Designing a minibinder for a bacterial DUF1653 domain-containing protein

The binder covers an exposed strand edge on the target, a bacterial DUF1653 domain-containing protein, along with a neighbouring hydrophobic patch and an acidic loop. All structures here, and all gains, losses and ties, are computed estimates rather than measurements.

Target: MEQKTIKLGRYRHFKGNEYEVIGVATHSETLELMVIYRPLYGAGTIWVRPAVMWNETIERDGKSQQRFEYIGEVKPKSNEL

Starting binder, 75 residues: MNESDYVEFRFPLAGEVVLVPIKKLEAAMEEVRRTGEERTFSADKDWIVIVEPLGYDEKEKVYYYFNLIIKRIPR

The predicted pose of the binder on its target:
């Protein structure tokens, strides 16, 4: 089983916007891992970035925090079954 | 022009950039979401994308997370 270093679901960027990680992509030869995500605002287009950049810590106002903070799973659009 | 039509997969270790058509990717994801069967498509003459299902919702009967493999086309 491939290592799960990226939680799937909803994240908050340190500037306040929210995103959904909908998957991961792997380069078949180097095994480099990319995060596949989309903003939960605007058109919601698919974006990608290296997993190492997704997991990075930033410093802001002398504080260390996650660039993207996991805030929970995103359920399918239907919220009641 | 490829800004709004492509997703750019930039792989620093490989030193490679793969431009994946957004419409093809979304179509493949939707088919995987509905069927649970992997889909493969050509991003360009040099690259294919394999989209695999990840994360099944028993209540909705759909797959809604994905695992992609970006694979070079052999010559």
């Amino acid at each position: 089983m491939e290592q799960k270093t990226i939680k799937l679901g909803r994240y908050r960027h340190f500037k306040g916007n929210e995103y959904e990680v909908i998957g991961v992509a792997t380069h078949s030869e180097t095994l480099e891992l990319m995060v596949i995500y989309r903003p939960l605002y605007g058109a919601g287009t698919i974006w990608v970035r290296p997993a190492v950049m997704w997991n990075e810590t930033i410093e802001r106002d002398g504080k260390s925090q996650q660039r993207f903070e996991y805030i929970g799973e995103v359920k399918p659009k239907s919220n009641e079954l | 022009m490829n800004e709004s039509d492509y997703v750019e997969f930039r792989f620093p270790l490989a030193g490679e950039v793969v431009l994946v058509p957004i419409k093809k990717l979304e179509a493949a994801m939707e088919e995987v979401r509905r069927t649970g069967e992997e889909r493969t498509f050509s991003a360009d003459k040099d690259w294919i994308v394999i989209v695999e299902p990840l994360g099944y919702d028993e209540k909705e009967k759909v797959y809604y997370y994905f695992n992609l493999i970006i694979k070079r086309i052999p010559r």

Residues belong to the binder unless marked as the target's. F66, L68 and I70 pair backbone to backbone with the edge spanning target I22 to S28, while V7, F9 and F11 cover the adjoining face. Each variant is built on, and compared with, the best design so far.

Q: F9 and L68 rest against target A25, N67 grazes target V24, and R72 forms a salt bridge with target E29. Would F9L, N67F, L68R and R72K make a stronger or weaker candidate?

A: Much weaker, by prediction, with no reliable binding pose. Placing arginine's charge beside hydrophobic target A25 and I36 is one plausible cause.

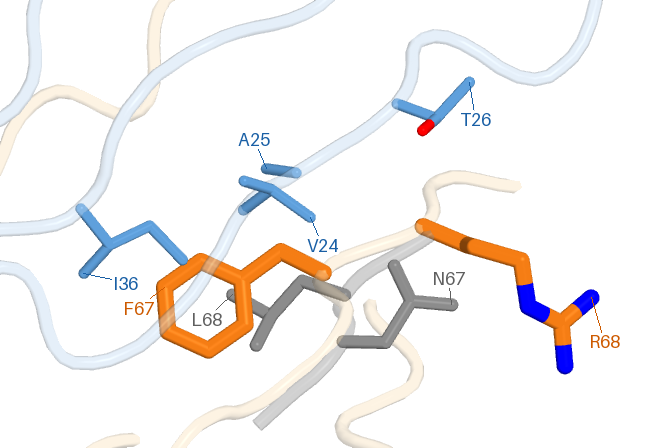
N67F and L68R overlaid on the earlier pose, with old side chains gray, new ones orange, and target V24, A25, T26 and I36 blue. Throughout, dashed lines are the polar contacts of just the one model drawn; the description keeps to bonds found in a majority of the models.

Q: L13 touches target E32, Y65 covers target L8 and I22, I70 pairs with the edge, and E60 has no steady contact. Can L13K, E60L, Y65G and I70L be regarded as beneficial?

A: Yes, predicted binding improves, and all four are carried forward. K13 and L70 preserve the backbone hydrogen bonds, L60 brushes target P76, and G65 gives up most of tyrosine's packing. These contacts do not explain the gain.

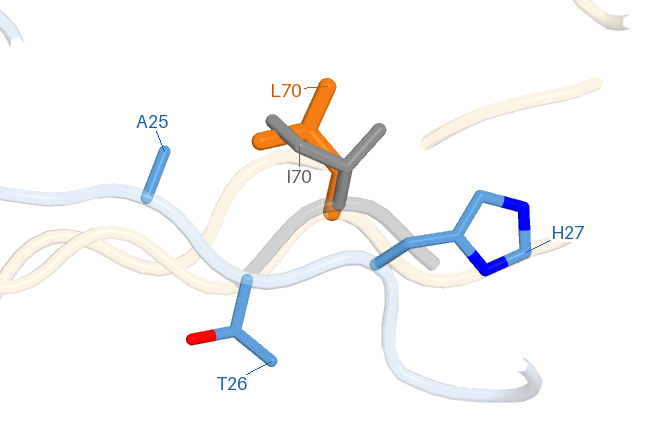
I70L beside target A25, T26 and H27.

Q: K13 touches target E32, D57 and Y64 meet target P76, and R72 pairs with target E29. Is combining K13L, D57G, Y64L and R72F a gain or a loss?

A: A large predicted loss, leaving the pose uncertain. The starting design accommodates L13, so suspicion falls on removing arginine's charge or altering strand residues 57 and 64.

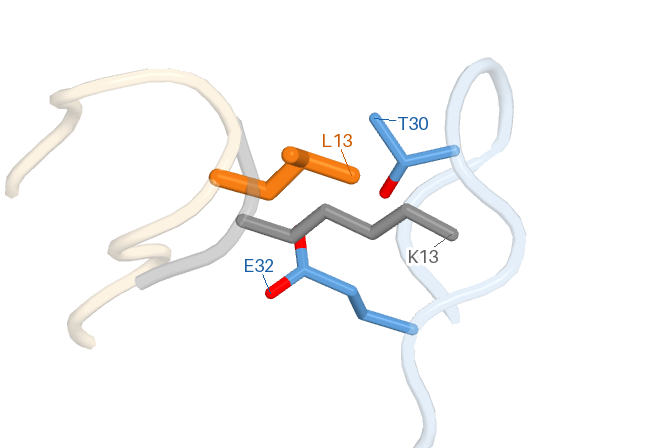
K13L overlaid on the earlier pose near target T30 and E32.

Q: E8 skims target V48, I69 and K71 adjoin target S28, and I48 has no steady contact. How does predicted affinity change with E8R, I48A, I69T and K71R?

A: It rises, making this the best design so far. T69 settles against target S28 as R71 eases away, and the unchanged R33 now contacts target E80. Small, polar threonine may suit its serine neighbour, though no substitution is tested alone.

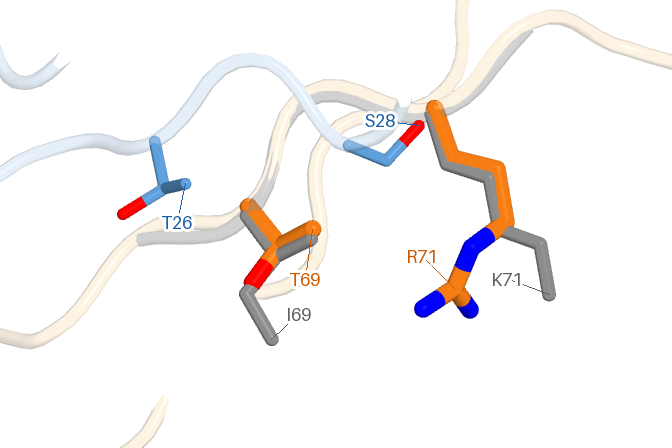
I69T and K71R beside target T26 and S28.

Q: F9 covers target A25 and V48, F11 and E16 meet target H27, and G65 grazes target L8. Do F9Y, F11Y, E16M and G65M strengthen binding?

A: No, modelled binding weakens sharply, and no dependable pose emerges. Burying tyrosine hydroxyls may be costly, and methionine cannot replace E16's hydrogen bond.

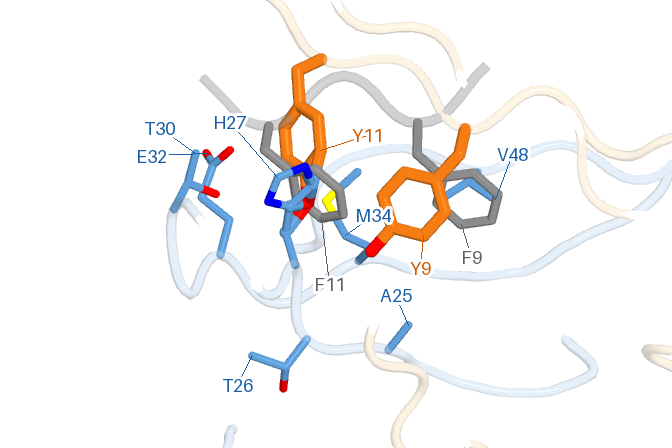
F9Y and F11Y near target A25, H27, M34 and V48.

Q: R33 hydrogen-bonds to the backbone of target K77 and E80, L54 and Y64 touch target L8, and L60 meets target P76. What happens with R33Q, L54Q, L60G and Y64E?

A: Predicted binding decreases. Q33 and G60 lose their contacts and E64 only grazes the target, while Q54 stays against target L8. Thinner packing around the rim probably contributes.

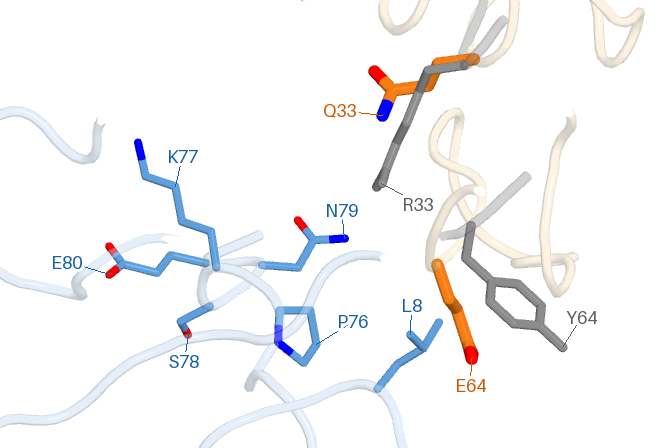
R33Q and Y64E with target L8, P76, K77 and E80.

Q: L68 lies against target A25 and I36, L70 pairs with the edge, R10 brushes target M34, and R34 has no steady contact. Would R10A, R34N, L68A and L70N make a stronger or weaker candidate?

A: Far weaker, the prediction suggests. The backbone pairing survives, but A68 falls short of target I36. Strand pairing seemingly needs hydrophobic bulk beside it.

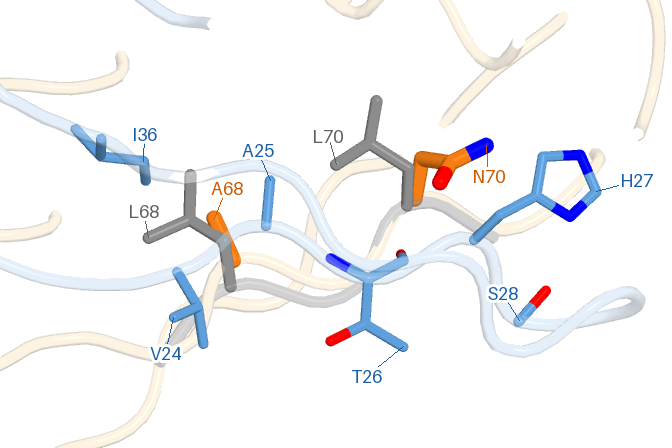
L68A and L70N near target A25, T26, S28 and I36.

Q: F11 nestles among target H27, E32 and M34, R10 skims target P50, L70 binds the edge, and R72 reaches target E29. Are R10Q, F11M, L70M and R72Q beneficial?

A: No, they are predicted to be very detrimental, with no trustworthy pose. Losing both an aromatic ring and a salt bridge could explain this.

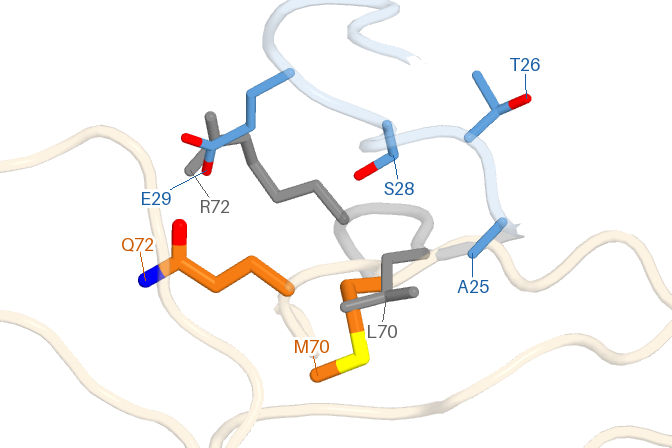
L70M and R72Q near target T26, S28 and E29.

Q: F9 touches target V48, L60 target P76, and R72 target E29, while N67 grazes target V24. Do F9H, L60R, N67R and R72S amount to a gain or a loss?

A: A heavy computed loss, and the binder cannot be placed reliably. Histidine may be too polar for the hydrophobic patch, and serine cannot form the salt bridge.

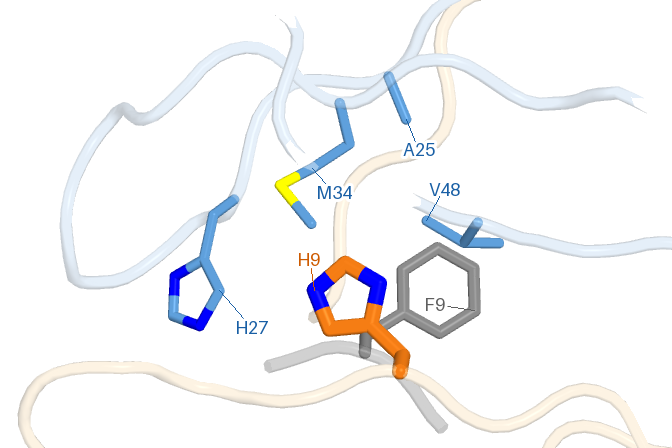
F9H among target A25, H27, M34 and V48.

Q: R8 brushes target V48, F11 and A14 contact target H27, and F66 rests on target I22 and L81. How does predicted affinity respond to R8Y, F11H, A14Y and F66I?

A: It falls steeply, leaving no clear pose. Both phenylalanines may be needed for packing, and tyrosine may crowd the loop at 14.

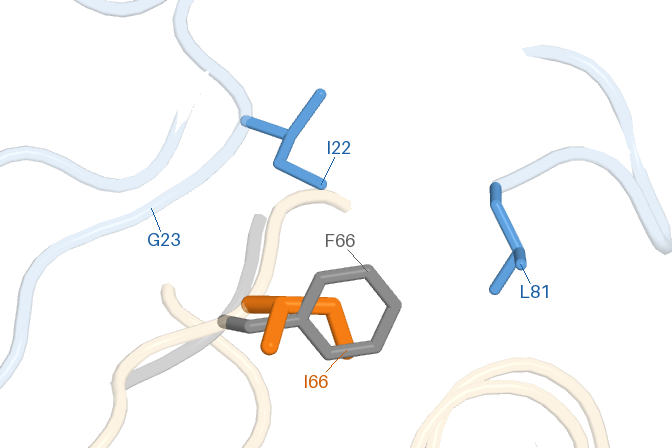
F66I overlaid on the earlier pose near target I22, G23 and L81.

Q: A14's backbone bonds to target E32, G65 skims target I22, R71 grazes target S28, and D5 has no steady contact. Do D5E, A14G, G65P and R71K bring stronger binding?

A: No, expected binding is far weaker, and the pose is unresolved. Glycine loosens a backbone and proline restricts it, so altered loop shapes are plausible causes.

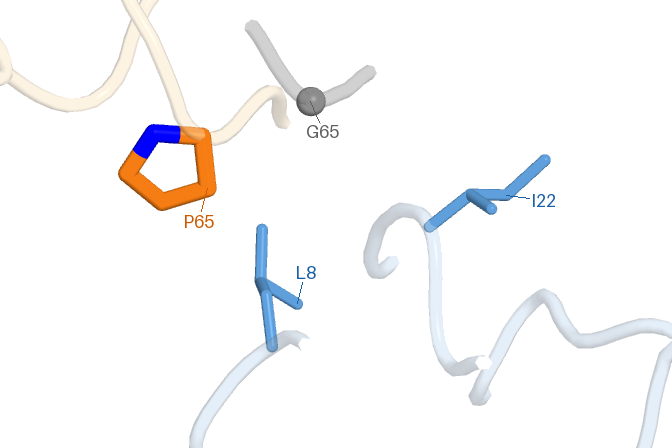
G65P beside target L8 and I22.

Q: F9 covers target V48, F66 and L70 pair with the edge, and E30 brushes target L81. Suppose we introduce F9K, E30D, F66H and L70W: what happens?

A: Modelled binding drops greatly, with no convincing pose. Charged or polar replacements for the phenylalanines probably suit their hydrophobic surroundings poorly.

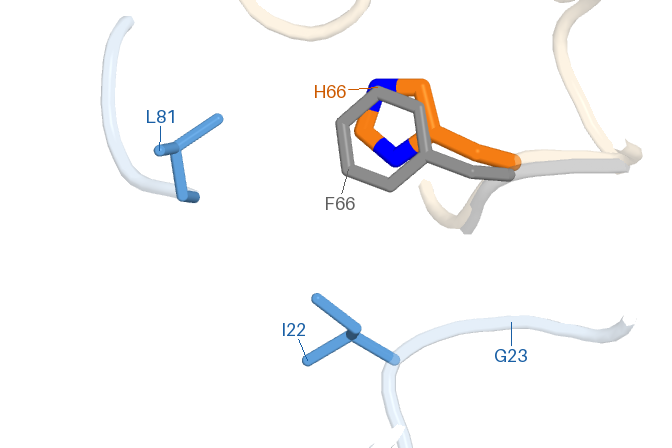
F66H overlaid on the earlier pose near target I22 and L81.

Q: A14 touches target H27, G65 skims target L8, and L70 and R71 adjoin target S28. Would A14G, G65P, L70I and R71K make a stronger or weaker candidate?

A: Much weaker, as modelled. P65 and K71 pack more closely, but G14 loses contact, and L54 and Y64 stop packing against target L8. A14G and G65P again appear together in a loss, suggesting loop distortion without singling out either.

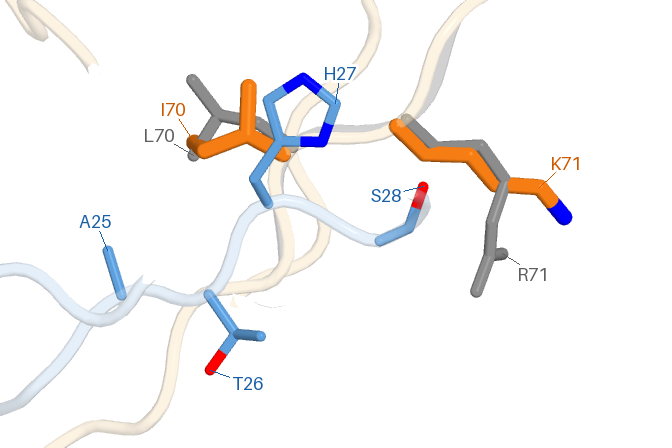
L70I and R71K beside target T26, H27 and S28.

Q: P12 touches target P50, F66 covers target I22 and L81, N67 grazes target V24, and R72 pairs with target E29. Can P12A, F66L, N67K and R72M be called beneficial?

A: No, they are computed to be detrimental. L66 keeps the backbone bonds but loses the ring's packing, and the salt bridge disappears. This apparently outweighs A12's new backbone bond to target E32 and K67's packing against target V24.

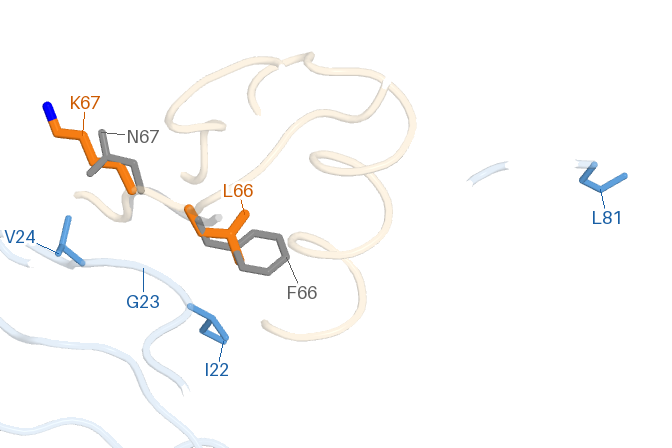
F66L and N67K near target I22, V24 and L81.

Q: E16 hydrogen-bonds to target H27, Y64 rests on target L8, and R8 and N67 make only glancing contacts. Is combining R8L, E16Q, Y64K and N67T a gain or a loss?

A: A predicted loss. Q16 keeps its bond without repelling target E29, and K64 forms a salt bridge with target E73. Lost packing, from position 64 to target L8 and L60 to target P76, may cost more.

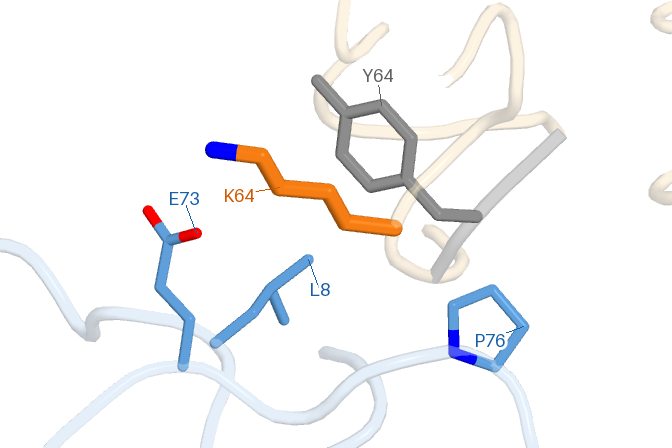
Y64K with target L8, E73 and P76.

Q: L54 touches target L8, L68 and L70 line the edge, and R34 has no steady contact. What do R34A, L54Y, L68K and L70W do to predicted affinity?

A: It plunges, and no reliable pose remains. Lysine at 68, like arginine earlier, would put charge against target I36, while tryptophan may be too bulky at 70.

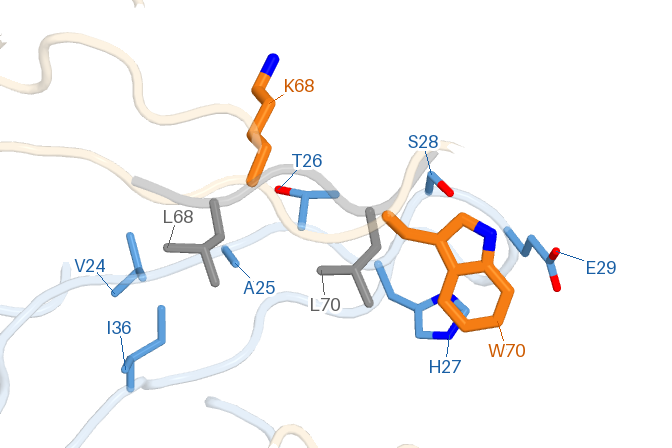
L70W and L68K overlaid on the earlier pose near target A25, T26, S28 and I36.

Q: A14 contacts target H27 and E32, L60 meets target P76, and D44 and R75 have no steady partners. Do A14S, D44N, L60K and R75Q strengthen binding?

A: No, predicted binding roughly matches the best design so far, which is retained. S14 keeps the backbone bond to target E32. Packing by residues 14, 33 and 60 fades, suggesting those contacts are dispensable here.

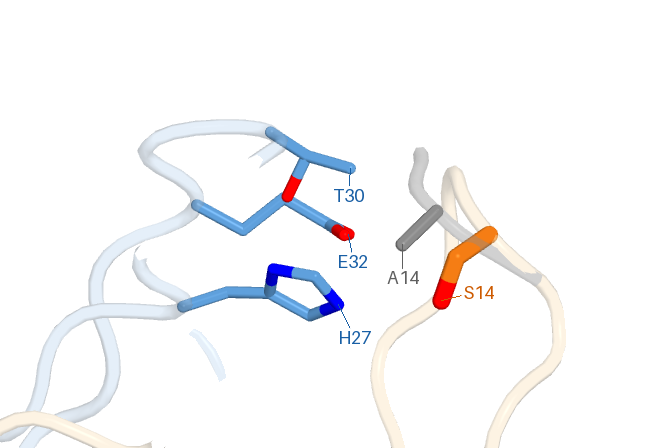
A14S beside target H27, T30 and E32.

Q: W47 leans on target H27 and T69 on target S28, while L25 and E26 brush target I46. What happens if we introduce L25I, E26V, W47M and T69Y?

A: Computed binding decreases sharply, with no settled pose. Methionine may poorly replace tryptophan's broad ring, and tyrosine may crowd position 69.

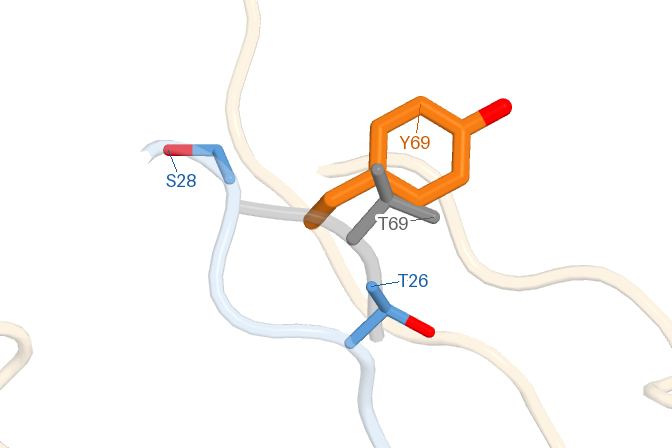
T69Y beside target T26 and S28.

Q: R33 holds the target's tail, F66 and L70 pair with the edge, and R72 meets target E29. Would R33Q, F66Y, L70R and R72L make a stronger or weaker candidate?

A: Far weaker in prediction, without a credible pose. Added polarity at 66 and 70 and removal of the salt bridge could each contribute.

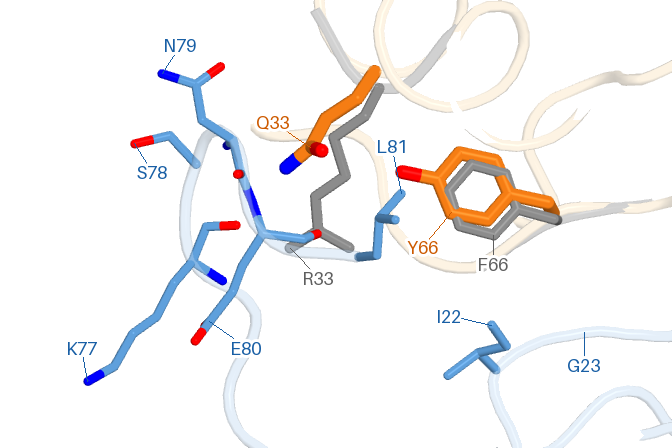
F66Y and R33Q overlaid on the earlier pose near target I22, K77, E80 and L81.

The best design overall is the fourth variant, predicted to bind far better than the start. It carries E8R, L13K, I48A, E60L, Y65G, I69T, I70L and K71R.

Final binder: MNESDYVRFRFPKAGEVVLVPIKKLEAAMEEVRRTGEERTFSADKDWAVIVEPLGYDEKLKVYYGFNLTLRRIPR

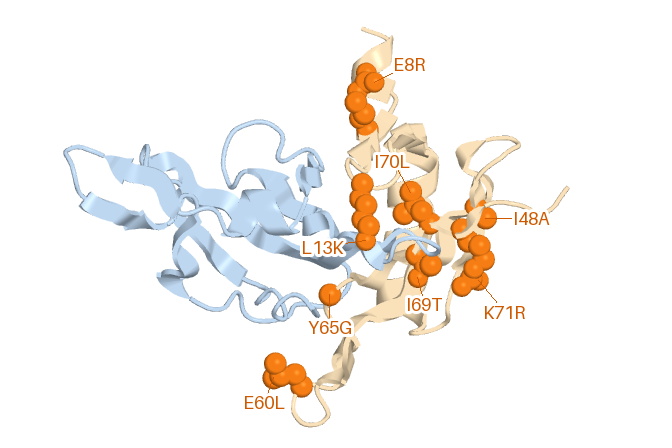
The final complex, with the target pale blue, the binder pale orange, and side chains that differ from the start as orange spheres.

The predictions favor a strand whose positions 66, 68 and 70 pair with the backbone of target I22, V24, T26 and S28. Its preferred side chains are phenylalanine at 66, leucine at 68 to reach target I36, an aliphatic residue such as leucine at 70, and arginine at 72 opposite target E29.

Beside that strand, they favor F9 over target A25 and V48, F11 and W47 around target H27, and a hydrogen-bonding partner for that histidine at 16. Alanine or serine at 14 preserves the backbone bond to target E32, while L54 and Y64 cover target L8.

Because substitutions come in groups, these individual preferences remain inferences. The predictions favor avoiding charge or a short side chain at 68, replacement of the phenylalanines at 9, 11 and 66, loss of arginine at 72, and glycine at 14 combined with proline at 65.